# Mutating a minibinder against a DUF493 domain-containing protein

The target is a DUF493 domain-containing protein from a Saprospiraceae bacterium.

Target sequence: MDSPNKDTSNFRKLLAEEISWPHVYMFKFIVPANLDKEAQIIELFPADSEVSFRSSRTGKYTSITIKSLMNTPDEVLDLYKKAAEIEGVTSL

Starting binder sequence: MKKKKKKKEDDDEEEFLEIAMDDVVDQFIYYPPYGPSLARAIFQGIVEQLGGQDGLSEEVLERLKEIIEILMALAFQTLLKEKKKR

Structure prediction before any mutation:
Amino acid sequence: MDSPNKDTSNFRKLLAEEISWPHVYMFKFIVPANLDKEAQIIELFPADSEVSFRSSRTGKYTSITIKSLMNTPDEVLDLYKKAAEIEGVTSL
Amino acid sequence: MKKKKKKKEDDDEEEFLEIAMDDVVDQFIYYPPYGPSLARAIFQGIVEQLGGQDGLSEEVLERLKEIIEILMALAFQTLLKEKKKR
Repeated sequence: MDSPNKDTSNFRKLLAEEISWPHVYMFKFIVPANLDKEAQIIELFPADSEVSFRSSRTGKYTSITIKSLMNTPDEVLDLYKKAAEIEGVTSL
Repeated sequence: MKKKKKKKEDDDEEEFLEIAMDDVVDQFIYYPPYGPSLARAIFQGIVEQLGGQDGLSEEVLERLKEIIEILMALAFQTLLKEKKKR
């Protein structure tokens, strides 16, 4: 399990200083290939989010890319925190 | 260095790293100013898992830095290819 948001004052500062908000943020998650875990991640996001998938070489892992409109850096950090509660998820 | 894991179950770890690096490249392309920052965060996590400075010799730290720099250079070359397609 990834650390929840890494207590990410440097990351929050990077988001706040280098990106104009609102912004379509691109989230990347890697999970063991498991439809339940994929669904758990996707349902954290608004239904109008753009979702795509990529399988690893032999299919053991799925990369999930979600592009979603975020209004603030805190919304991004909040979603990373929620995703970290899902077992086996690596957030990039 | 990951000596023992490289031999037997390296396939799982290698397969994870392959798709993770693809994702890092995508983030570098999408967020050029932030892609290197994300790669640094991954590097920091690896160092901390291996015991940080206390657990690693200077030589091992330098080899890890070289590996990360090579991965970042490959991601940057992908960015240059994407720009040339325009």

All structures here are computer models, and every effect on binding is predicted from them rather than measured.

## E18P and D26N

The starting design serves as the current lead, and this variant changes two acids on its first helix. Binder E18 forms a salt bridge with target R57, while binder D26 pairs with target K28 and R54.

The variant is predicted to bind far worse and is set aside. It has no reliable docked arrangement, so its contacts cannot be read. Both mutations remove a charge that complements the target, and proline may also distort the helix, but their shares of the damage cannot be separated.

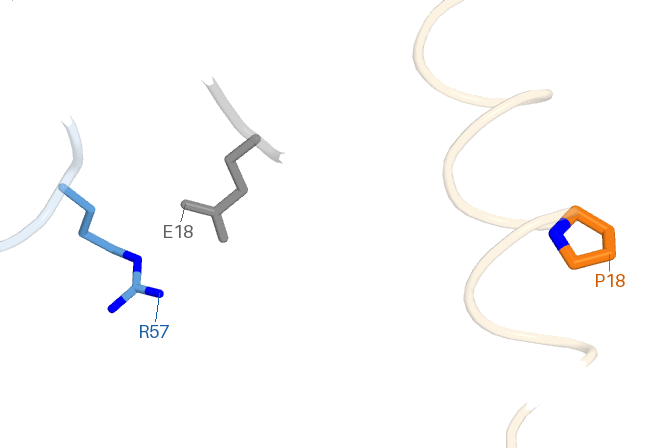
E18P overlaid beside target R57, with the old side chain in gray, the new one in orange and the target in blue. Throughout, dashed lines are the polar contacts of just the one model drawn; the text counts only contacts that most of the models share.

## Y31W

Binder Y31, in a loop, rests against target H23 and Y25 and hydrogen bonds to the backbone of target V24 and M26. Tryptophan is predicted to be tolerated, and the current lead stands. W31 lies against target Y25 and M26 without the hydrogen bonds, so its broader ring may make up for their loss.

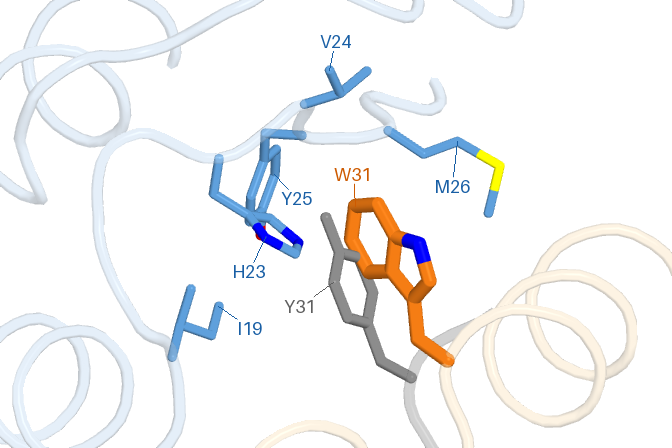
Y31W among target H23, V24, Y25 and M26.

## E15K and E18R

Binder E15 sits against the target loop around S56 to Y61, hydrogen bonding to the S56 and T58 side chains and to the backbone from R57 to K60. Binder E18 pairs with target R57.

With both made basic, the modelled interface deteriorates sharply, and the variant, which cannot be placed with confidence, is dropped. Lysine cannot accept hydrogen bonds as a carboxylate does, and the new arginine probably repels target R57.

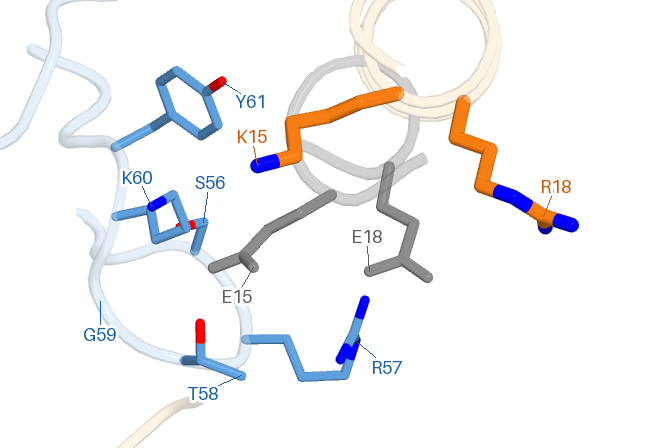
E15K and E18R overlaid at target residues S56 to Y61.

## E15D and D26E

Here binder E15, which holds the target loop around T58, is shortened, and binder D26, which bridges target K28 and R54, is lengthened. Predicted binding is about the same, and neither mutation is kept.

D15 still bonds to target S56 and T58 and the backbone of R57 and T58, though no longer to G59 or K60. E26 pairs only with target K28. Keeping the charges and the central contacts appears to be enough.

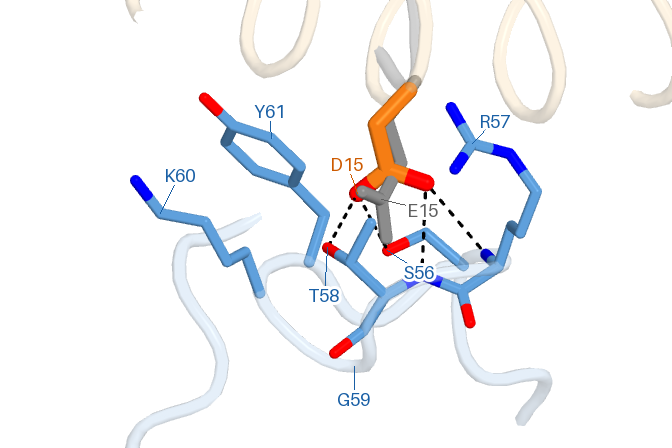
E15D beside target S56, R57, T58, G59 and K60.

## E15K and F16Y

Lysine replaces the loop-binding acid at binder position 15, and a hydroxyl is added to binder F16, which nestles against target I30, Y61 and T90. The pair is predicted to be severely damaging and is discarded, with no trustworthy model of the complex. Charge reversal is a plausible cause, since both variants containing E15K fare badly, but burying a hydroxyl could also cost something.

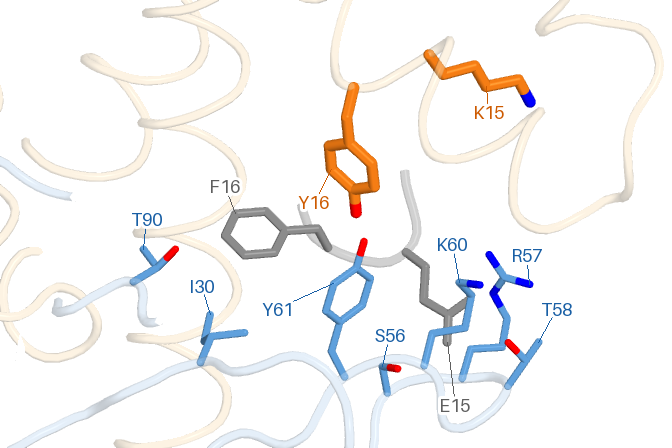
E15K and F16Y overlaid near target I30, S56, T58, Y61 and T90.

## E15G and E18K

This variant removes the binder E15 side chain from its hydrogen bonds with target S56 and T58, and reverses the charge of binder E18, the partner of target R57. It is predicted to bind worse, leaving the current lead in place. Its position on the target is uncertain. Lost hydrogen bonds, repulsion from R57 and a helix loosened by glycine are all possible causes.

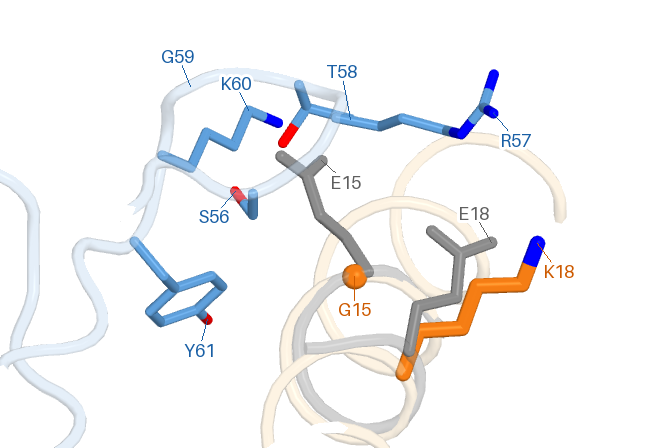
E15G and E18K along target residues S56 to Y61.

## E15Q and I19L

Binder E15, at the target loop, becomes a neutral amide. Binder I19, which touches target I30, R54, S55, S56 and S63, becomes its isomer leucine. The modelled interface neither improves nor deteriorates, and the variant is not adopted.

The binder shifts, with Q15 keeping the bonds to target S56, T58 and the nearby backbone, and L19 trading target S55 for Y61. Hydrogen bonding may matter more than charge at position 15, although a new salt bridge from binder D11 to target R57 could be compensating.

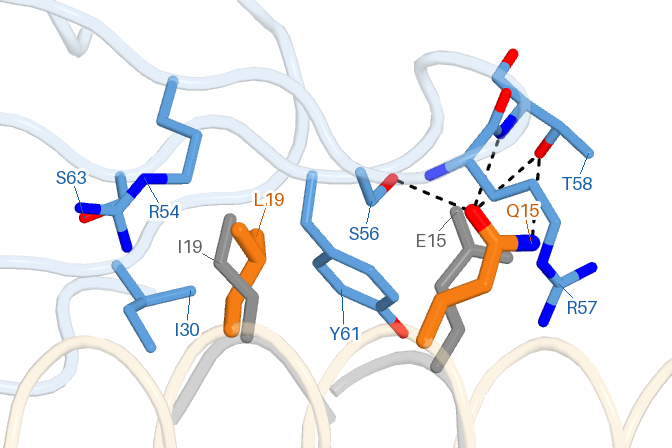
E15Q and I19L with target I30, R54, S56, T58, Y61 and S63.

## Q27E and Y34L

Binder Q27 lies against target K28 and L92 and bonds to the L92 backbone. Binder Y34, in a loop, touches target L14 and E18 and bonds to the latter's backbone.

Together the mutations are predicted to be tolerated, without displacing the current lead. E27 touches only target K28, while L34 meets target L14, E18 and I19. Both hydrogen bonds disappear, which suggests that neither is essential.

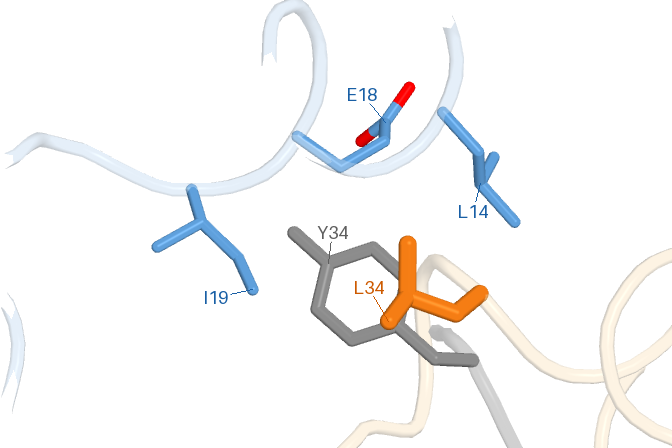
Y34L next to target L14, E18 and I19.

## Y30F

Binder Y30, at the end of the first helix, leans on target M26 and hydrogen bonds to the backbone of target V24. Removing its hydroxyl leaves predicted binding essentially unchanged, so tyrosine stays. The binder moves, but F30 remains against target M26, implying that the ring matters more than the hydroxyl.

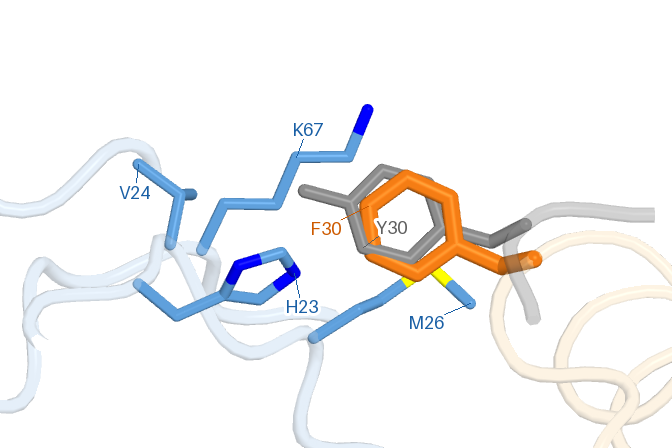
Y30F near target H23, V24, M26 and K67.

## A20H and D26G

Binder A20 only grazes target I30 and L92, whereas binder D26 forms salt bridges with target K28 and R54. Changing them to histidine and glycine is predicted to be damaging, and the variant is rejected. No dependable binding geometry emerges. Histidine may crowd a space suited to a small residue, while glycine gives up the salt bridges and may weaken the helix.

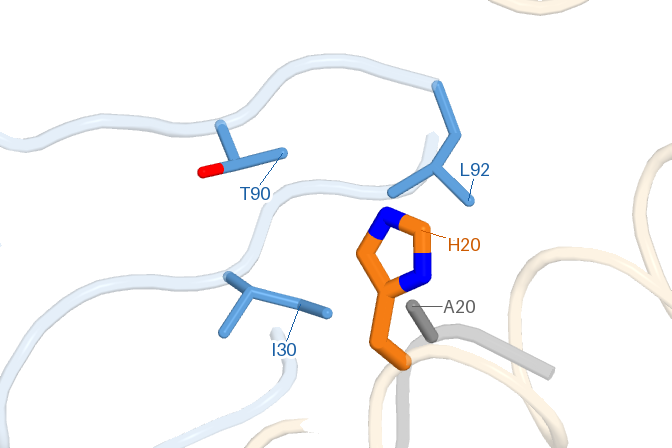
A20H beside target I30, T90 and L92.

## D12G and D22E

On the binder's first helix, D12 pairs with target K60 and D22 scarcely reaches target R54. The double mutation is predicted to be tolerated but is not carried forward. The G12 backbone hydrogen bonds to target Y61, and the longer E22 forms a salt bridge with target R54. These gains may offset the lost pairing with K60.

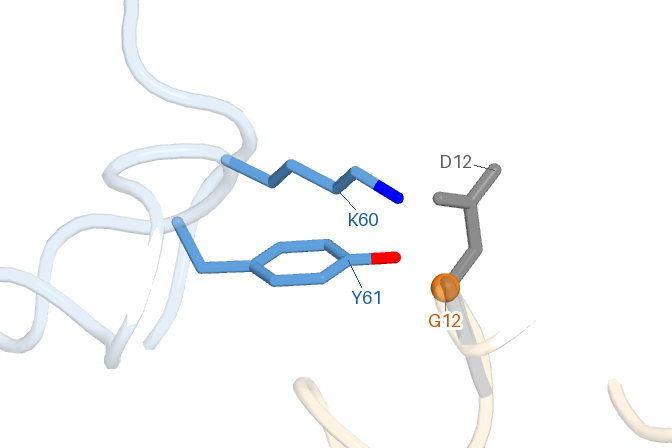
D12G with target K60 and Y61.

## I19H

Histidine replaces binder I19, which fits among target I30, R54, S55, S56 and S63. The modelled interface deteriorates, and isoleucine is retained. The variant cannot be docked reliably, but this time a single mutation is responsible. As leucine is tolerated here alongside E15Q, the site seems to prefer an aliphatic side chain to a polar ring.

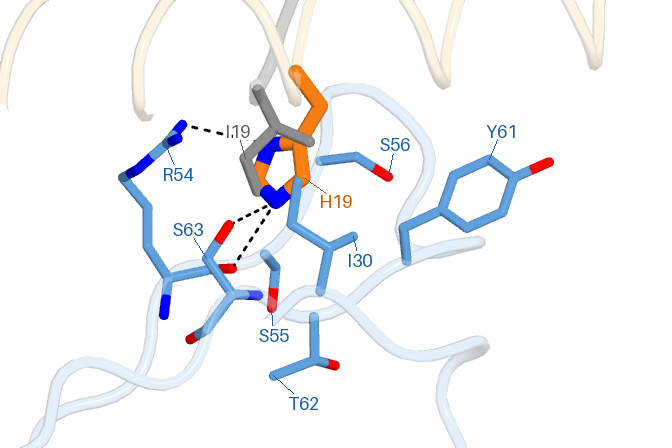
I19H among target I30, R54, S56, Y61 and S63.

## Q27I and G45L

Binder Q27 contacts target K28 and L92, with a hydrogen bond to the L92 backbone. Binder G45, on the second helix, has no lasting contact with the target. With both made hydrophobic, the variant is predicted to bind better and becomes the current lead.

The binder settles differently. I27 gives up the hydrogen bond but touches target M26 as well as K28 and L92, and L45 reaches target F11. Added nonpolar burial is a likely reason, and replacing glycine may steady the helix, though neither mutation can be credited alone.

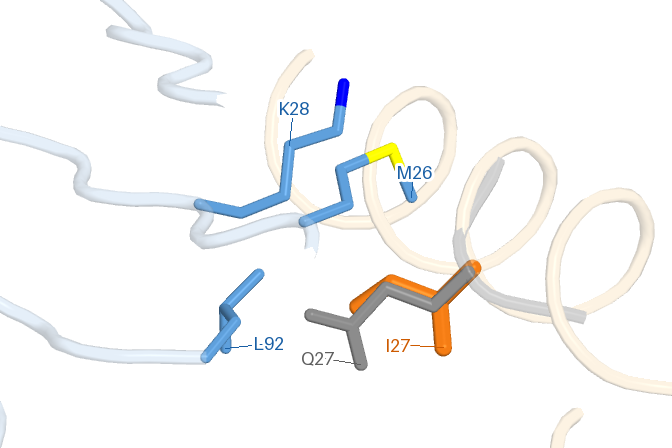
Q27I beside target M26, K28 and L92.

## E15D and I42H

Binder E15 still hydrogen bonds along the target loop from S56 to K60, while binder I42, on the second helix, makes no consistent contact. The combination is predicted to be advantageous, and both mutations enter the current lead.

D15 keeps the bonds to target S56, T58 and the backbone of R57 and T58. H42 rests on target F11 and hydrogen bonds to the backbone of target L92. Elsewhere, binder D11 pairs with target R57, binder Y31 meets target M26 and binder S37 meets target L14, while binder Y30 loses its bond to target V24. Histidine's new contacts are an attractive explanation, as E15D brings no gain alongside D26E, but I42H is not tested alone.

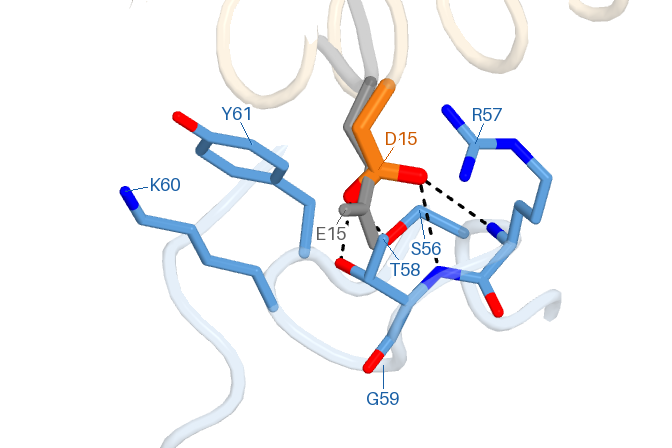
E15D at the target segment from S56 to Y61.

## I19L and P36L

Binder I19 occupies the patch around target I30, R54 and S63, and binder P36, early in the second helix, has no regular partner on the target. The modelled interface improves with leucine at both positions, making this variant the current lead.

L19 leaves target S55 and adds Y61 and T62, and binder Y30 regains its bond to target V24. L36 makes no persistent contact. Leucine may fill the patch better, but I19L gives no gain when paired with E15Q, so the changed background or the removal of proline may matter too.

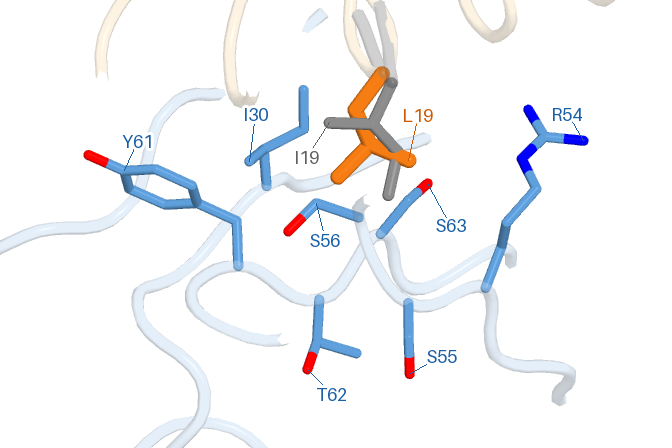
I19L surrounded by target I30, R54, S55, Y61, T62 and S63.

## D23Y

Binder D23 forms salt bridges with target K28 and R54, hydrogen bonds to target S63 and touches target L92. Tyrosine is predicted to be highly damaging and is not kept. No convincing model of the complex results. A bulky neutral ring probably neither fits this site nor balances the two positive charges around it.

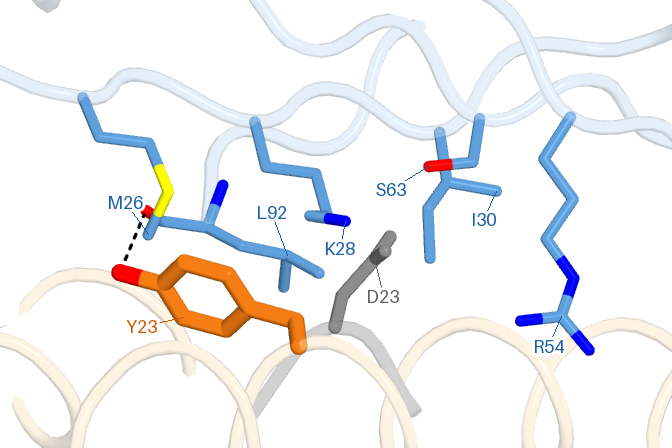
D23Y among target K28, R54, S63 and L92.

## E14W and I46L

Binder E14, on the first helix, just brushes target R57, and binder I46, on the second, sits against target L92. The variant is predicted to bind much worse, so the current lead remains.

W14 finds no stable contact, and L46 still touches target L92. Farther away, binder S37 loses target L14, and the backbone of binder L38 loses its hydrogen bond to target E18. Binder K8 also parts from the like-charged target K60, which would ordinarily help. The second helix may be seated less well, but the contacts do not fully explain so large an effect.

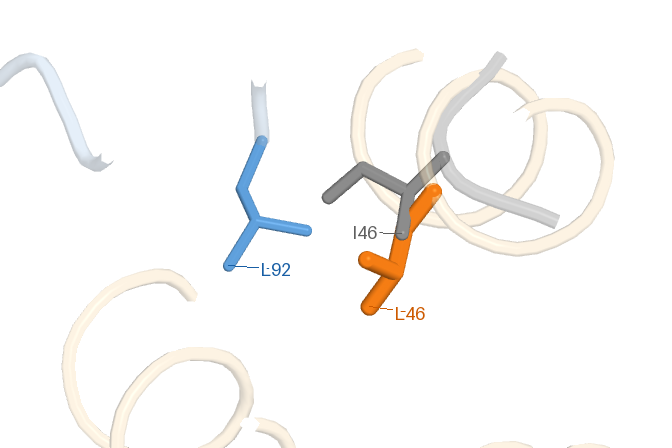
I46L beside target L92.

## Y34K

In the current lead, binder loop residue Y34 makes only glancing contact with target E18. Lysine is predicted to be advantageous and is carried forward.

K34 is just as marginal a contact, and binder K8 no longer lies close to target K60. A positive charge near the acidic target E18 may help at a distance, but the direct contacts leave the gain unexplained.

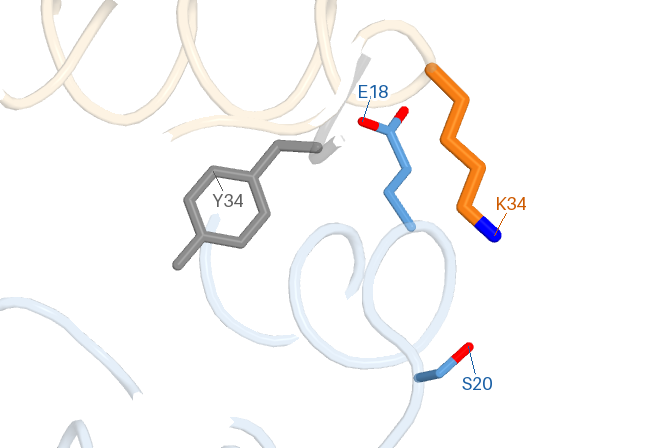
Y34K overlaid near target E18 and S20.

## Y30Q and L79H

Binder Y30 touches target M26 and bonds to the backbone of target V24, while binder L79, on the third helix, has no sustained target contact. The modelled interface deteriorates, and neither mutation is retained.

Q30 still touches target M26 but lacks the hydrogen bond, and H79 gains no partner. Binder L38 loses its backbone bond to target E18, binder L45 meets target D7, and binder E48 comes close to that same acid. Since Y30F is tolerated, losing the ring is a likelier cause than losing the hydroxyl, although L79H could also disturb the binder's fold.

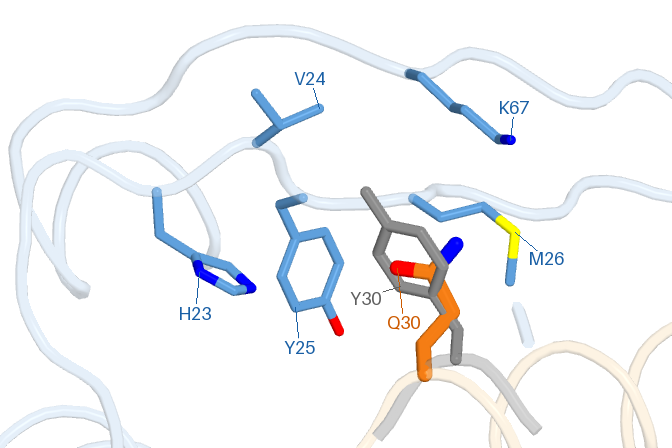
Y30Q with target H23, V24, Y25, M26 and K67.

## The resulting design

The best design overall is the variant that introduces Y34K. It carries E15D, I19L, Q27I, Y34K, P36L, I42H and G45L, has a confidently modelled interface, and is predicted to bind far better than the starting design.

Final binder sequence: MKKKKKKKEDDDEEDFLELAMDDVVDIFIYYPPKGLSLARAHFQLIVEQLGGQDGLSEEVLERLKEIIEILMALAFQTLLKEKKKR

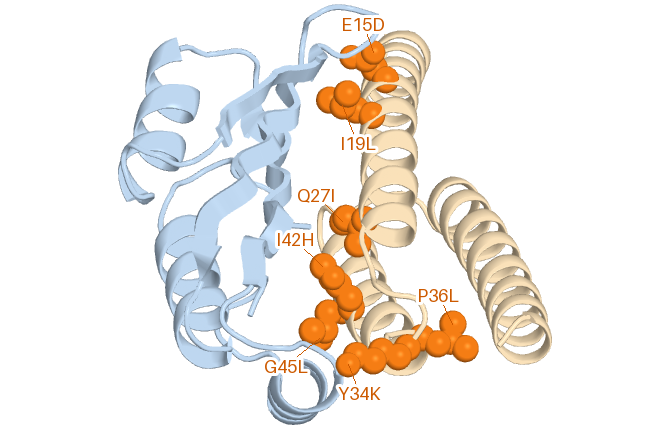
The whole final complex, with the target in pale blue, the binder in pale orange and the side chains that differ from the start as orange spheres.

## What this target wants from a binder

The predictions favor a first helix that presents acids to the target's basic residues. Binder D23, paired with target K28 and R54, has the clearest support, and binder D26 shares those partners. Binder E18 and D12 meet target R57 and K60, although D12 appears replaceable. Binder position 15 suits a hydrogen bond acceptor facing target S56 and T58, whether aspartate, glutamate or glutamine.

Among these polar contacts, the models favor nonpolar packing: binder F16 and an aliphatic residue at 19 against target I30 and Y61, isoleucine at 27 against target K28 and L92, and an aromatic ring at 30 against target M26. The second helix extends the interface, with binder L38, A41, H42 and L45 around target F11, and binder H42 and I46 on target L92. Binder loop positions 31 and 34 are more permissive, with lysine preferred to tyrosine at 34.

The predictions argue against histidine at binder position 19 and tyrosine at 23. On the less direct evidence of paired mutations, they also discourage positive charge at 15 and 18, proline or glycine in place of the acids at 15, 18 and 26, and the combination of E14W with I46L.